# A nanobody against the GGDEF domain of DgcP

The surface covered by this nanobody consisted of a short helix, an exposed strand and their adjoining loops on the GGDEF domain of the Escherichia coli diguanylate cyclase DgcP. All structures and binding effects described here were computed, and only experiments could confirm them.

Target sequence: HKIMIAFIDLDNFKLINDRFGHNSGDLFLIQVGERLNTLQQNGEVIGRLGGDEFLVVSLNNENADISSLRERIQQQIRGEYHLGDVDLYYPGASLGIVEVDPETTDADSALHAADIAMYQEKKHKQKTPFVAHP

Starting nanobody: QVQLVESGGGVVQPGRSLRLSCAASGFTGIPLEMGWYRQAPGKQRELVASINLITGILNYADSVKGRFTISRDNSKNTMYLQMNSLKPEDTAVYYCAKTELLADLIVTYWGQGTQVTVSS

Backbone model:
Amino acid sequence: HKIMIAFIDLDNFKLINDRFGHNSGDLFLIQVGERLNTLQQNGEVIGRLGGDEFLVVSLNNENADISSLRERIQQQIRGEYHLGDVDLYYPGASLGIVEVDPETTDADSALHAADIAMYQEKKHKQKTPFVAHP
Amino acid sequence: QVQLVESGGGVVQPGRSLRLSCAASGFTGIPLEMGWYRQAPGKQRELVASINLITGILNYADSVKGRFTISRDNSKNTMYLQMNSLKPEDTAVYYCAKTELLADLIVTYWGQGTQVTVSS
Repeated sequence: HKIMIAFIDLDNFKLINDRFGHNSGDLFLIQVGERLNTLQQNGEVIGRLGGDEFLVVSLNNENADISSLRERIQQQIRGEYHLGDVDLYYPGASLGIVEVDPETTDADSALHAADIAMYQEKKHKQKTPFVAHP
Repeated sequence: QVQLVESGGGVVQPGRSLRLSCAASGFTGIPLEMGWYRQAPGKQRELVASINLITGILNYADSVKGRFTISRDNSKNTMYLQMNSLKPEDTAVYYCAKTELLADLIVTYWGQGTQVTVSS
């Protein structure tokens, strides 16, 4: 009896806004949301926390593990976005994913753990050279 | 701030030549590729010719090999497409495009396009 909570932070969203304008940033967020909505067919619940942050909750899945959920989320987010007269290949988001027992972990503690996991992923990405993504 | 400005399009008879120019400015990322694409009415945009800006390797669509030549000036701020032996099927809006690495994003910028019409 487990749930998984994924906290999603869209890397470089400020850069997208600053370089291409807020209309392009809004188009980017809309397209990310549309892509993430496909996860609902597998029973995941999708939420937007604001700005460039999203939440995915995956319930009661015997075959689910963190790596599987991570790849499913990244597969939806990664790829080409069309933002008017600019096309953008987006390499993926920073994800904090934790597995929690709902009877022993309250919501705030689960979100805090997911936030810590996301911070660890952001630190790892800051060390990755540019050539690894194209 | 980023600008790609195409010029050189027009109406010409079959068999004639045109030279397209693309002036690029305002780029701050690592340059990856630059090229020409075209889109005829009712068709998808297709690659015509490109330059890999890292290696210098040129690439051409089969339909234009031997007739079109892509090049850059010495400053590398302007790219050209020399289009010889033009055919009616070359009629399209021609777009300049440039791709750069900006942080970990691969970004392609598109110009506004220049019309090329080949007709009797």

Numbering runs sequentially along each chain and follows no antibody scheme. In the starting model, binder Ile106, Thr108 and Trp110 made backbone hydrogen bonds with target Tyr89, Asp87 and Asp85, while binder Thr28 and Glu100 engaged target Arg19 on the helix. Each design was made from, and compared with, the best one so far, called the reference.

## Between the helix and the strand

Once Leu105Met was in the sequence, predicted affinity was higher. Leucine at this CDR3 position had rested against Leu88 and Tyr90 on the target strand. Methionine kept both and also reached target Asn12, Leu15 and Ile16. Its longer, unbranched side chain probably fitted the space between helix and strand more fully. This design became the reference.

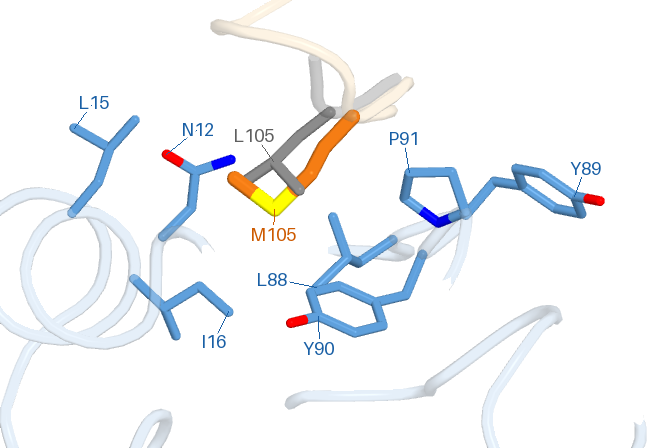
Leu105Met, with the old side chain in gray, the new one in orange and target residues, including Leu15, Ile16, Leu88 and Tyr90, in blue. Throughout, dashed lines are the polar contacts of just the one model drawn; the description keeps to bonds found in a majority of the models.

For Gly26Thr + Leu101Phe + Ile106Asn, computed affinity was similar to that of the reference, which was retained. Binder Phe101 lay against target Phe130 and Ala132, and Asn106 kept the backbone bond to target Tyr89 but left Pro134. Target Arg19 lost its hydrogen bond with binder position 26 and its salt bridge with Glu100. Gains and losses may have cancelled.

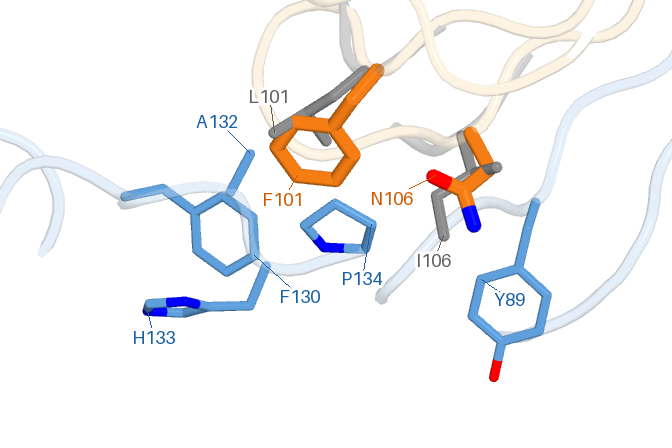
Ile106Asn and Leu101Phe with target Tyr89, Phe130, Ala132 and Pro134.

With Ile54Arg + Met105Leu introduced, modelled affinity fell, and the pair was dropped. Arg54 in CDR2 gained a contact with target Pro134, but binder Leu105 did not reach target Leu15, and binder Glu100 and Tyr109 lost their polar links to target Arg19. The return to leucine was a plausible cause, although this design did not isolate it.

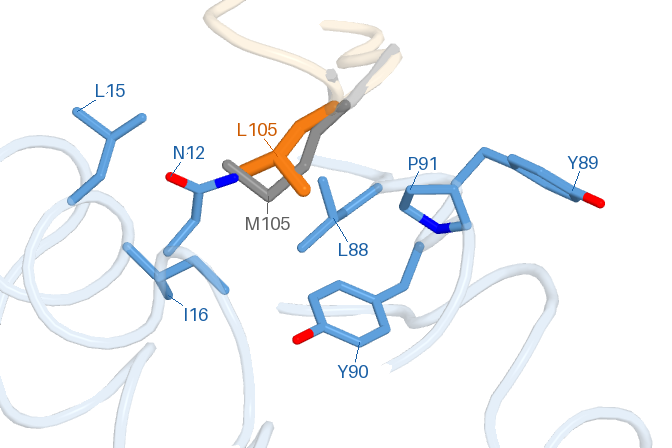
Met105Leu among target Asn12, Leu15, Ile16, Leu88 and Tyr90.

## Around target Asn12, Arg19 and Phe20

Once Asp104Leu + Tyr109Gln was in place in CDR3, expected affinity was lower, so the reference stood. Binder Asp104 had hydrogen-bonded to target Asn12 and leaned on Pro91, whereas leucine only grazed the proline. Binder Tyr109 had covered target Phe20 and Val86 and bonded to Arg19; glutamine exchanged all this for hydrogen bonds to target Asp85. Losing either the polar carboxylate or the broad aromatic ring could have accounted for the decline.

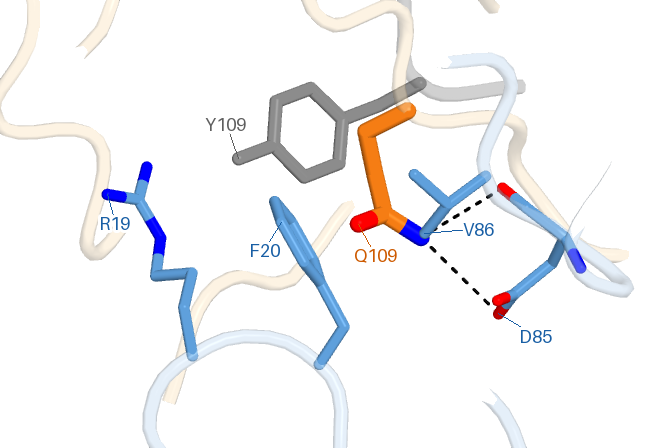
Tyr109Gln with target Arg19, Phe20, Asp85 and Val86.

The Ala103Thr design had about the same predicted affinity as the reference and was not kept. Alanine at this CDR3 position had only brushed target Asn12 and Leu15. Threonine hydrogen-bonded to Asn12 and touched target Lys127, while binder Met105 slipped off target Leu15. Hydrogen bonds near the surface often yield little, because they replace bonds to water.

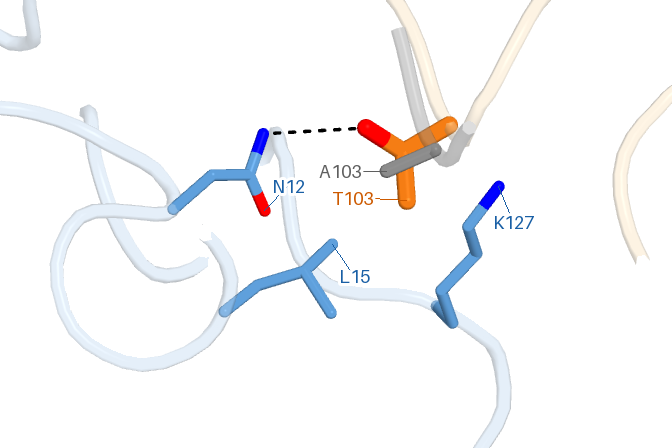
Ala103Thr with target Asn12, Leu15 and Lys127.

With Gly26Trp + Ile106Leu + Val107Ile introduced, computed affinity dropped, and the design was set aside. Binder Leu106 preserved the backbone bond to target Tyr89, and binder Ile107 still met target Phe20. In CDR1, Trp26 lost glycine's backbone bond to target Arg19 and found no lasting partner. The binder also lost the Glu100 salt bridge and the bond from Asp104 to target Asn12. The bulkier or differently branched side chains may have shifted the loops, but no single replacement could be blamed.

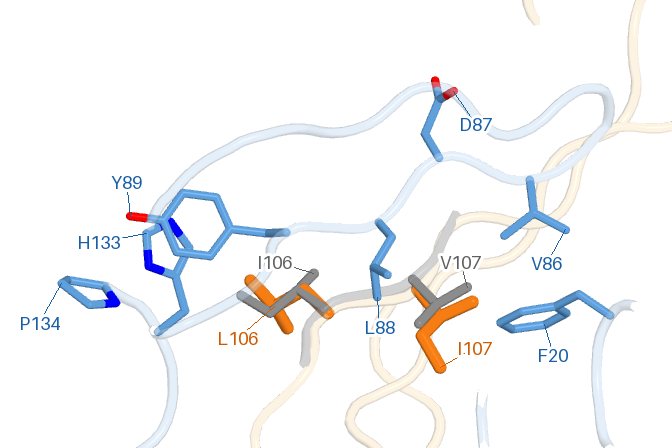
Ile106Leu and Val107Ile with target Phe20, Tyr89, His133 and Pro134.

## CDR1, CDR2 and the rim of the interface

For Met34Gln + Asn52Asp + Ala103Gly, modelled affinity was close to that of the reference, which stayed in place. Binder positions 34 in CDR1 and 52 in CDR2 had no stable contact with the target before or after. Binder Gly103 gave up alanine's faint contacts and merely skimmed target Phe130, suggesting that the methyl group had contributed little.

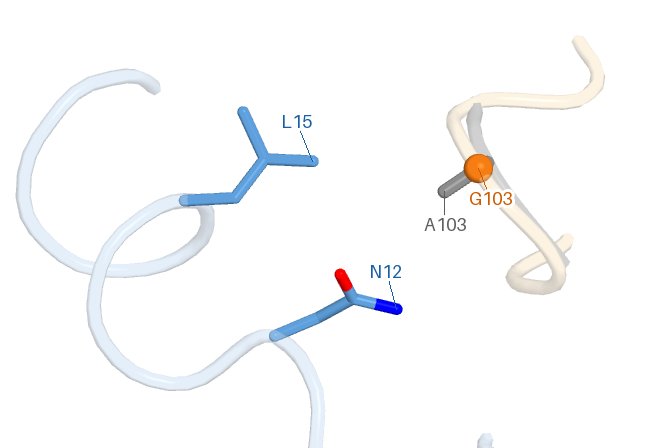
Ala103Gly beside target Asn12 and Leu15.

Once Met34Glu + Asn52Asp was in the sequence, predicted affinity was slightly higher, and this design became the reference. Neither acidic side chain engaged the target, and the only new contact was between binder Val2 and target Arg19. The contacts did not explain the small gain well; an indirect effect of charge or loop shape was possible.

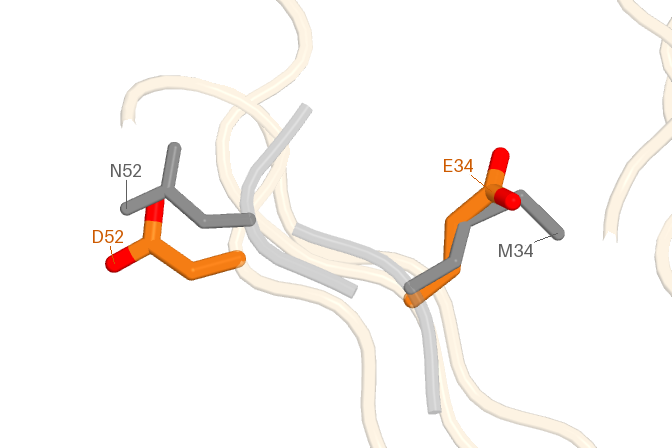
Met34Glu and Asn52Asp, with no target residue near enough to be drawn.

With Thr99Val + Ala103Thr introduced, expected affinity held steady, and neither replacement was kept. Position 99 in CDR3 stayed clear of the target, while binder Thr103 again hydrogen-bonded to target Asn12. Binder Ile30 and Leu32 picked up target Phe130 and Ala132, and Met105 lost target Leu15, with no evident net effect.

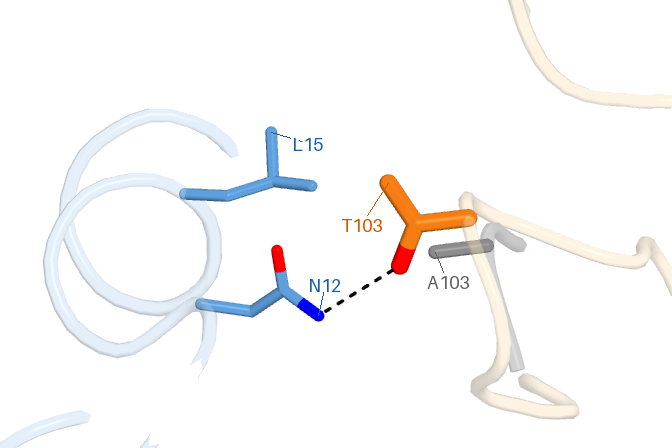
Ala103Thr beside target Asn12 and Leu15.

The Pro31Gly + Leu58Ile design was similar to the reference in computed affinity and was not carried forward. Neither position, in CDR1 and CDR2 respectively, held a contact with the target. Binder Ile30 settled against target Ala132, His133 and Pro134, perhaps because glycine loosened its loop, while binder Val2 left target Arg19.

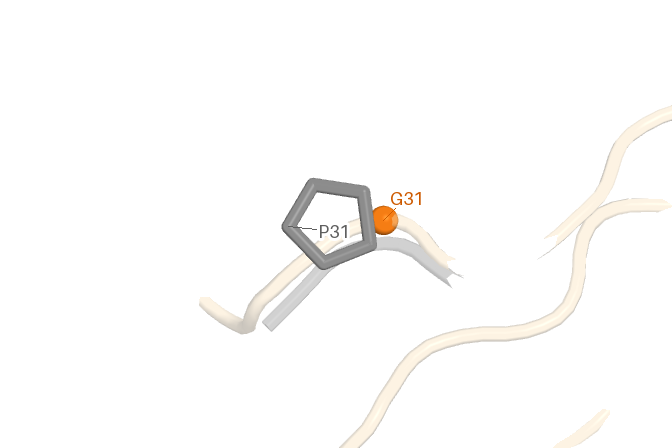
Pro31Gly, with no target residue close enough to appear.

Once Thr28Gln + Ala103His was present, predicted affinity was probably lower, and the reference remained. Gln28 in CDR1 kept a hydrogen bond to target Arg19 and also lay along it, while binder His103 leaned on target Leu15. However, binder Val2, Leu102 and Tyr109 all lost their interactions with Arg19. Either larger side chain might have disturbed the arrangement around that arginine.

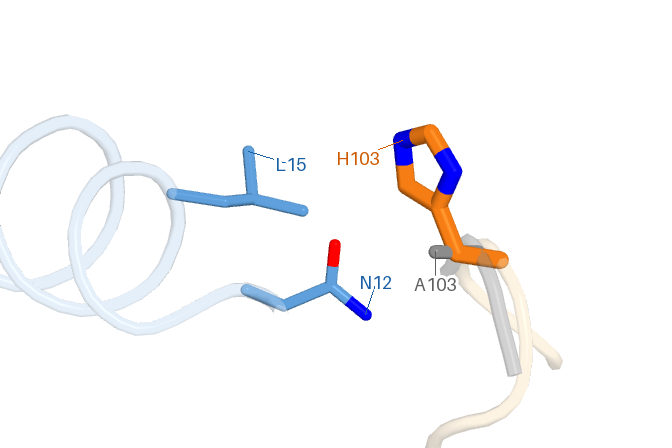
Ala103His beside target Asn12 and Leu15.

With Pro31Gly introduced alone, modelled affinity hardly moved, so proline stayed. Neither residue made a lasting contact, and the only loss was between binder Val2 and target Arg19. The rigidity of proline appeared to matter little at this point in CDR1.

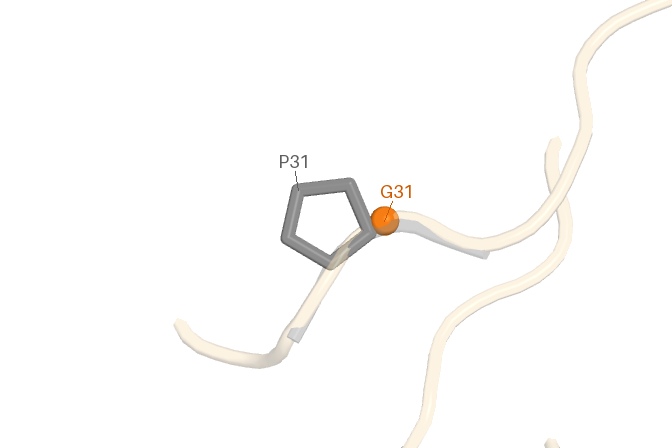
Pro31Gly in the binder, with no target residue within drawing distance.

## The centre of CDR3 and its surroundings

Once Met105Leu alone was in the sequence, computed affinity was lower, and methionine was retained. Leucine still touched target Leu88 and Tyr90 but withdrew from Asn12, Leu15 and Ile16. Since both residues are hydrophobic and similar in volume, this isolated reversal suggested that reach and flexibility were what distinguished them.

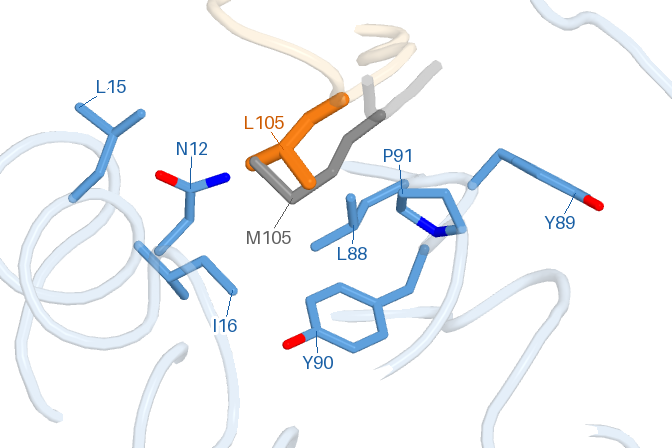
Met105Leu with target Asn12, Leu15, Ile16, Leu88 and Tyr90.

For Glu34Met + Ala103Gly + Met105Leu, predicted affinity was far below that of the reference, and the design was discarded. Binder position 34 remained out of contact, but Leu105 lost target Leu15 and Leu88. Binder Gly103 lightly touched the target's C-terminal tail, and Asp104 abandoned target Asn12 and Pro91 for a bond to His133. The drop was larger than with leucine alone, possibly because glycine let a less well anchored loop move, though removing Glu34 may also have contributed.

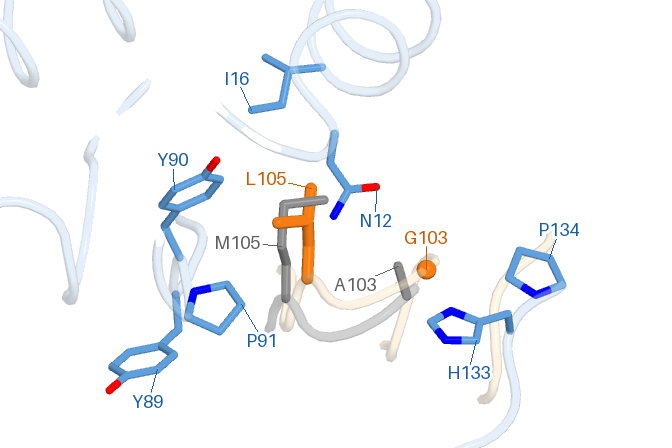
Met105Leu and Ala103Gly with target Asn12, Ile16, Tyr90, Pro91 and His133.

With Ala103Thr introduced by itself into this reference, expected affinity was essentially unchanged, and the design was not adopted. A hydrogen bond to target Asn12 again replaced alanine's light contacts. Binder Ile106 gained target Pro134, and binder Val2 lost target Arg19. The threonine bond formed consistently in the models but seemed to be worth little alone.

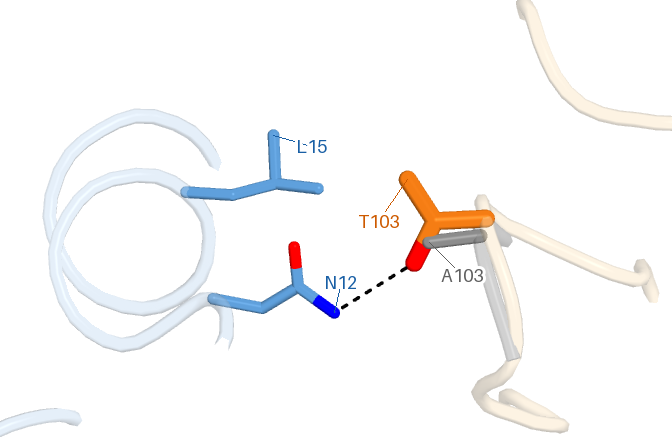
Ala103Thr near target Asn12 and Leu15.

Once Ile54Arg + Leu58Ile + Ala103Thr was in the sequence, predicted affinity was higher, and this design became the reference. Binder Thr103 bonded to target Asn12, this time with no contact lost elsewhere. Arg54 and Ile58 in CDR2, like their predecessors, had no steady partner on the target. Because threonine alone had been neutral, the gain presumably involved one or both CDR2 replacements, but the contacts did not show how.

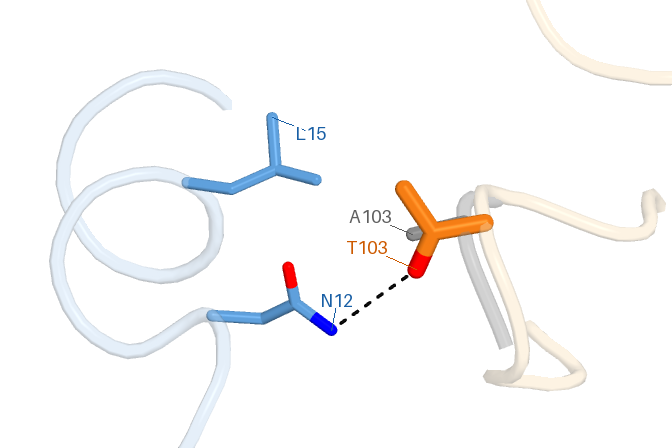
Ala103Thr with target Asn12 and Leu15.

For Thr99Val + Thr103Gly + Met105Leu, modelled affinity was far lower than for the reference, which was kept. Binder Val99 stayed away from the target, and Gly103 lost the hydrogen bond to target Asn12. Binder Leu105 gave up target Leu15 and Leu88, while Asp104 came off target Pro91. Both designs that paired Gly103 with Leu105 thus fared very poorly, consistent with a more flexible loop depending more heavily on methionine, although each carried a third replacement.

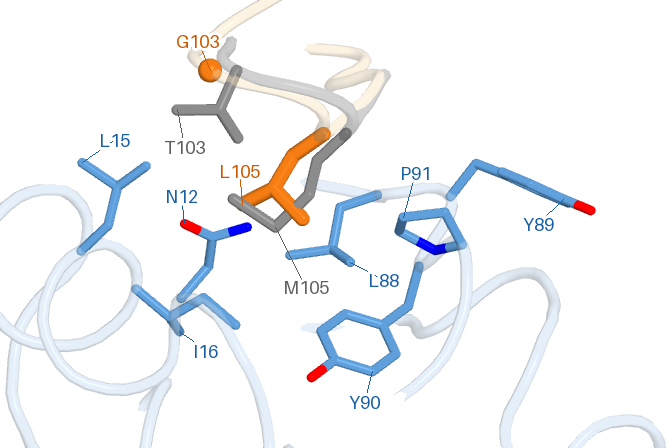
Met105Leu and Thr103Gly with target Asn12, Leu15, Leu88, Tyr90 and Pro91.

## The interface as a whole

The best design carried Met34Glu + Asn52Asp + Ile54Arg + Leu58Ile + Ala103Thr + Leu105Met. Its predicted affinity was far higher than that of the starting nanobody, and its interface was modelled with confidence.

Final nanobody: QVQLVESGGGVVQPGRSLRLSCAASGFTGIPLEEGWYRQAPGKQRELVASIDLRTGIINYADSVKGRFTISRDNSKNTMYLQMNSLKPEDTAVYYCAKTELLTDMIVTYWGQGTQVTVSS

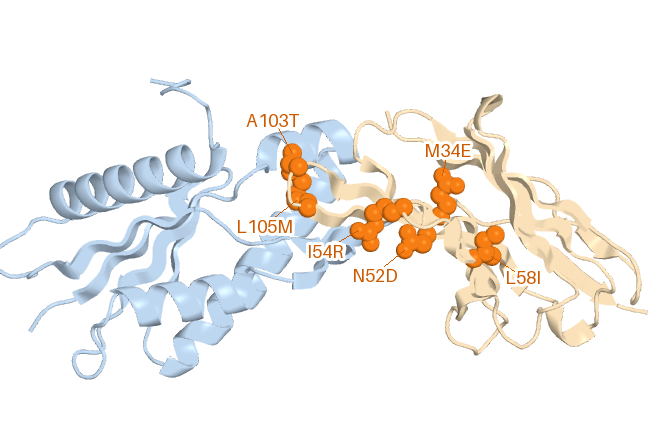
The whole final complex, with the target in pale blue, the binder in pale orange and the side chains that differ from the start as orange spheres.

The predictions favored a binder that paired its backbone with the target strand through positions 106, 108 and 110 while laying hydrophobic side chains against the helix. The clearest preference was for methionine at binder position 105, spanning from target Leu15 and Ile16 to Leu88 and Tyr90. Around it, binder Leu102 covered target Leu15, and Val107 and the aromatic Tyr109 covered target Phe20. Polar groups lined the edges: binder Thr103 and Asp104 bonded to target Asn12, while the Gly26 backbone, Thr28, Glu100 and Tyr109 engaged target Arg19. Most of these positions were never varied alone, so their individual worth remained uncertain.

The models disfavored leucine at binder position 105, especially alongside Gly103, as well as the joint loss of Asp104 and Tyr109 and the combination Gly26Trp + Ile106Leu + Val107Ile. Extra contacts with the target's tail, from Phe130 to Pro134, brought no evident predicted benefit. The retained CDR1 and CDR2 replacements were favored only in groups and without direct contacts, so the predictions supported keeping those groups intact.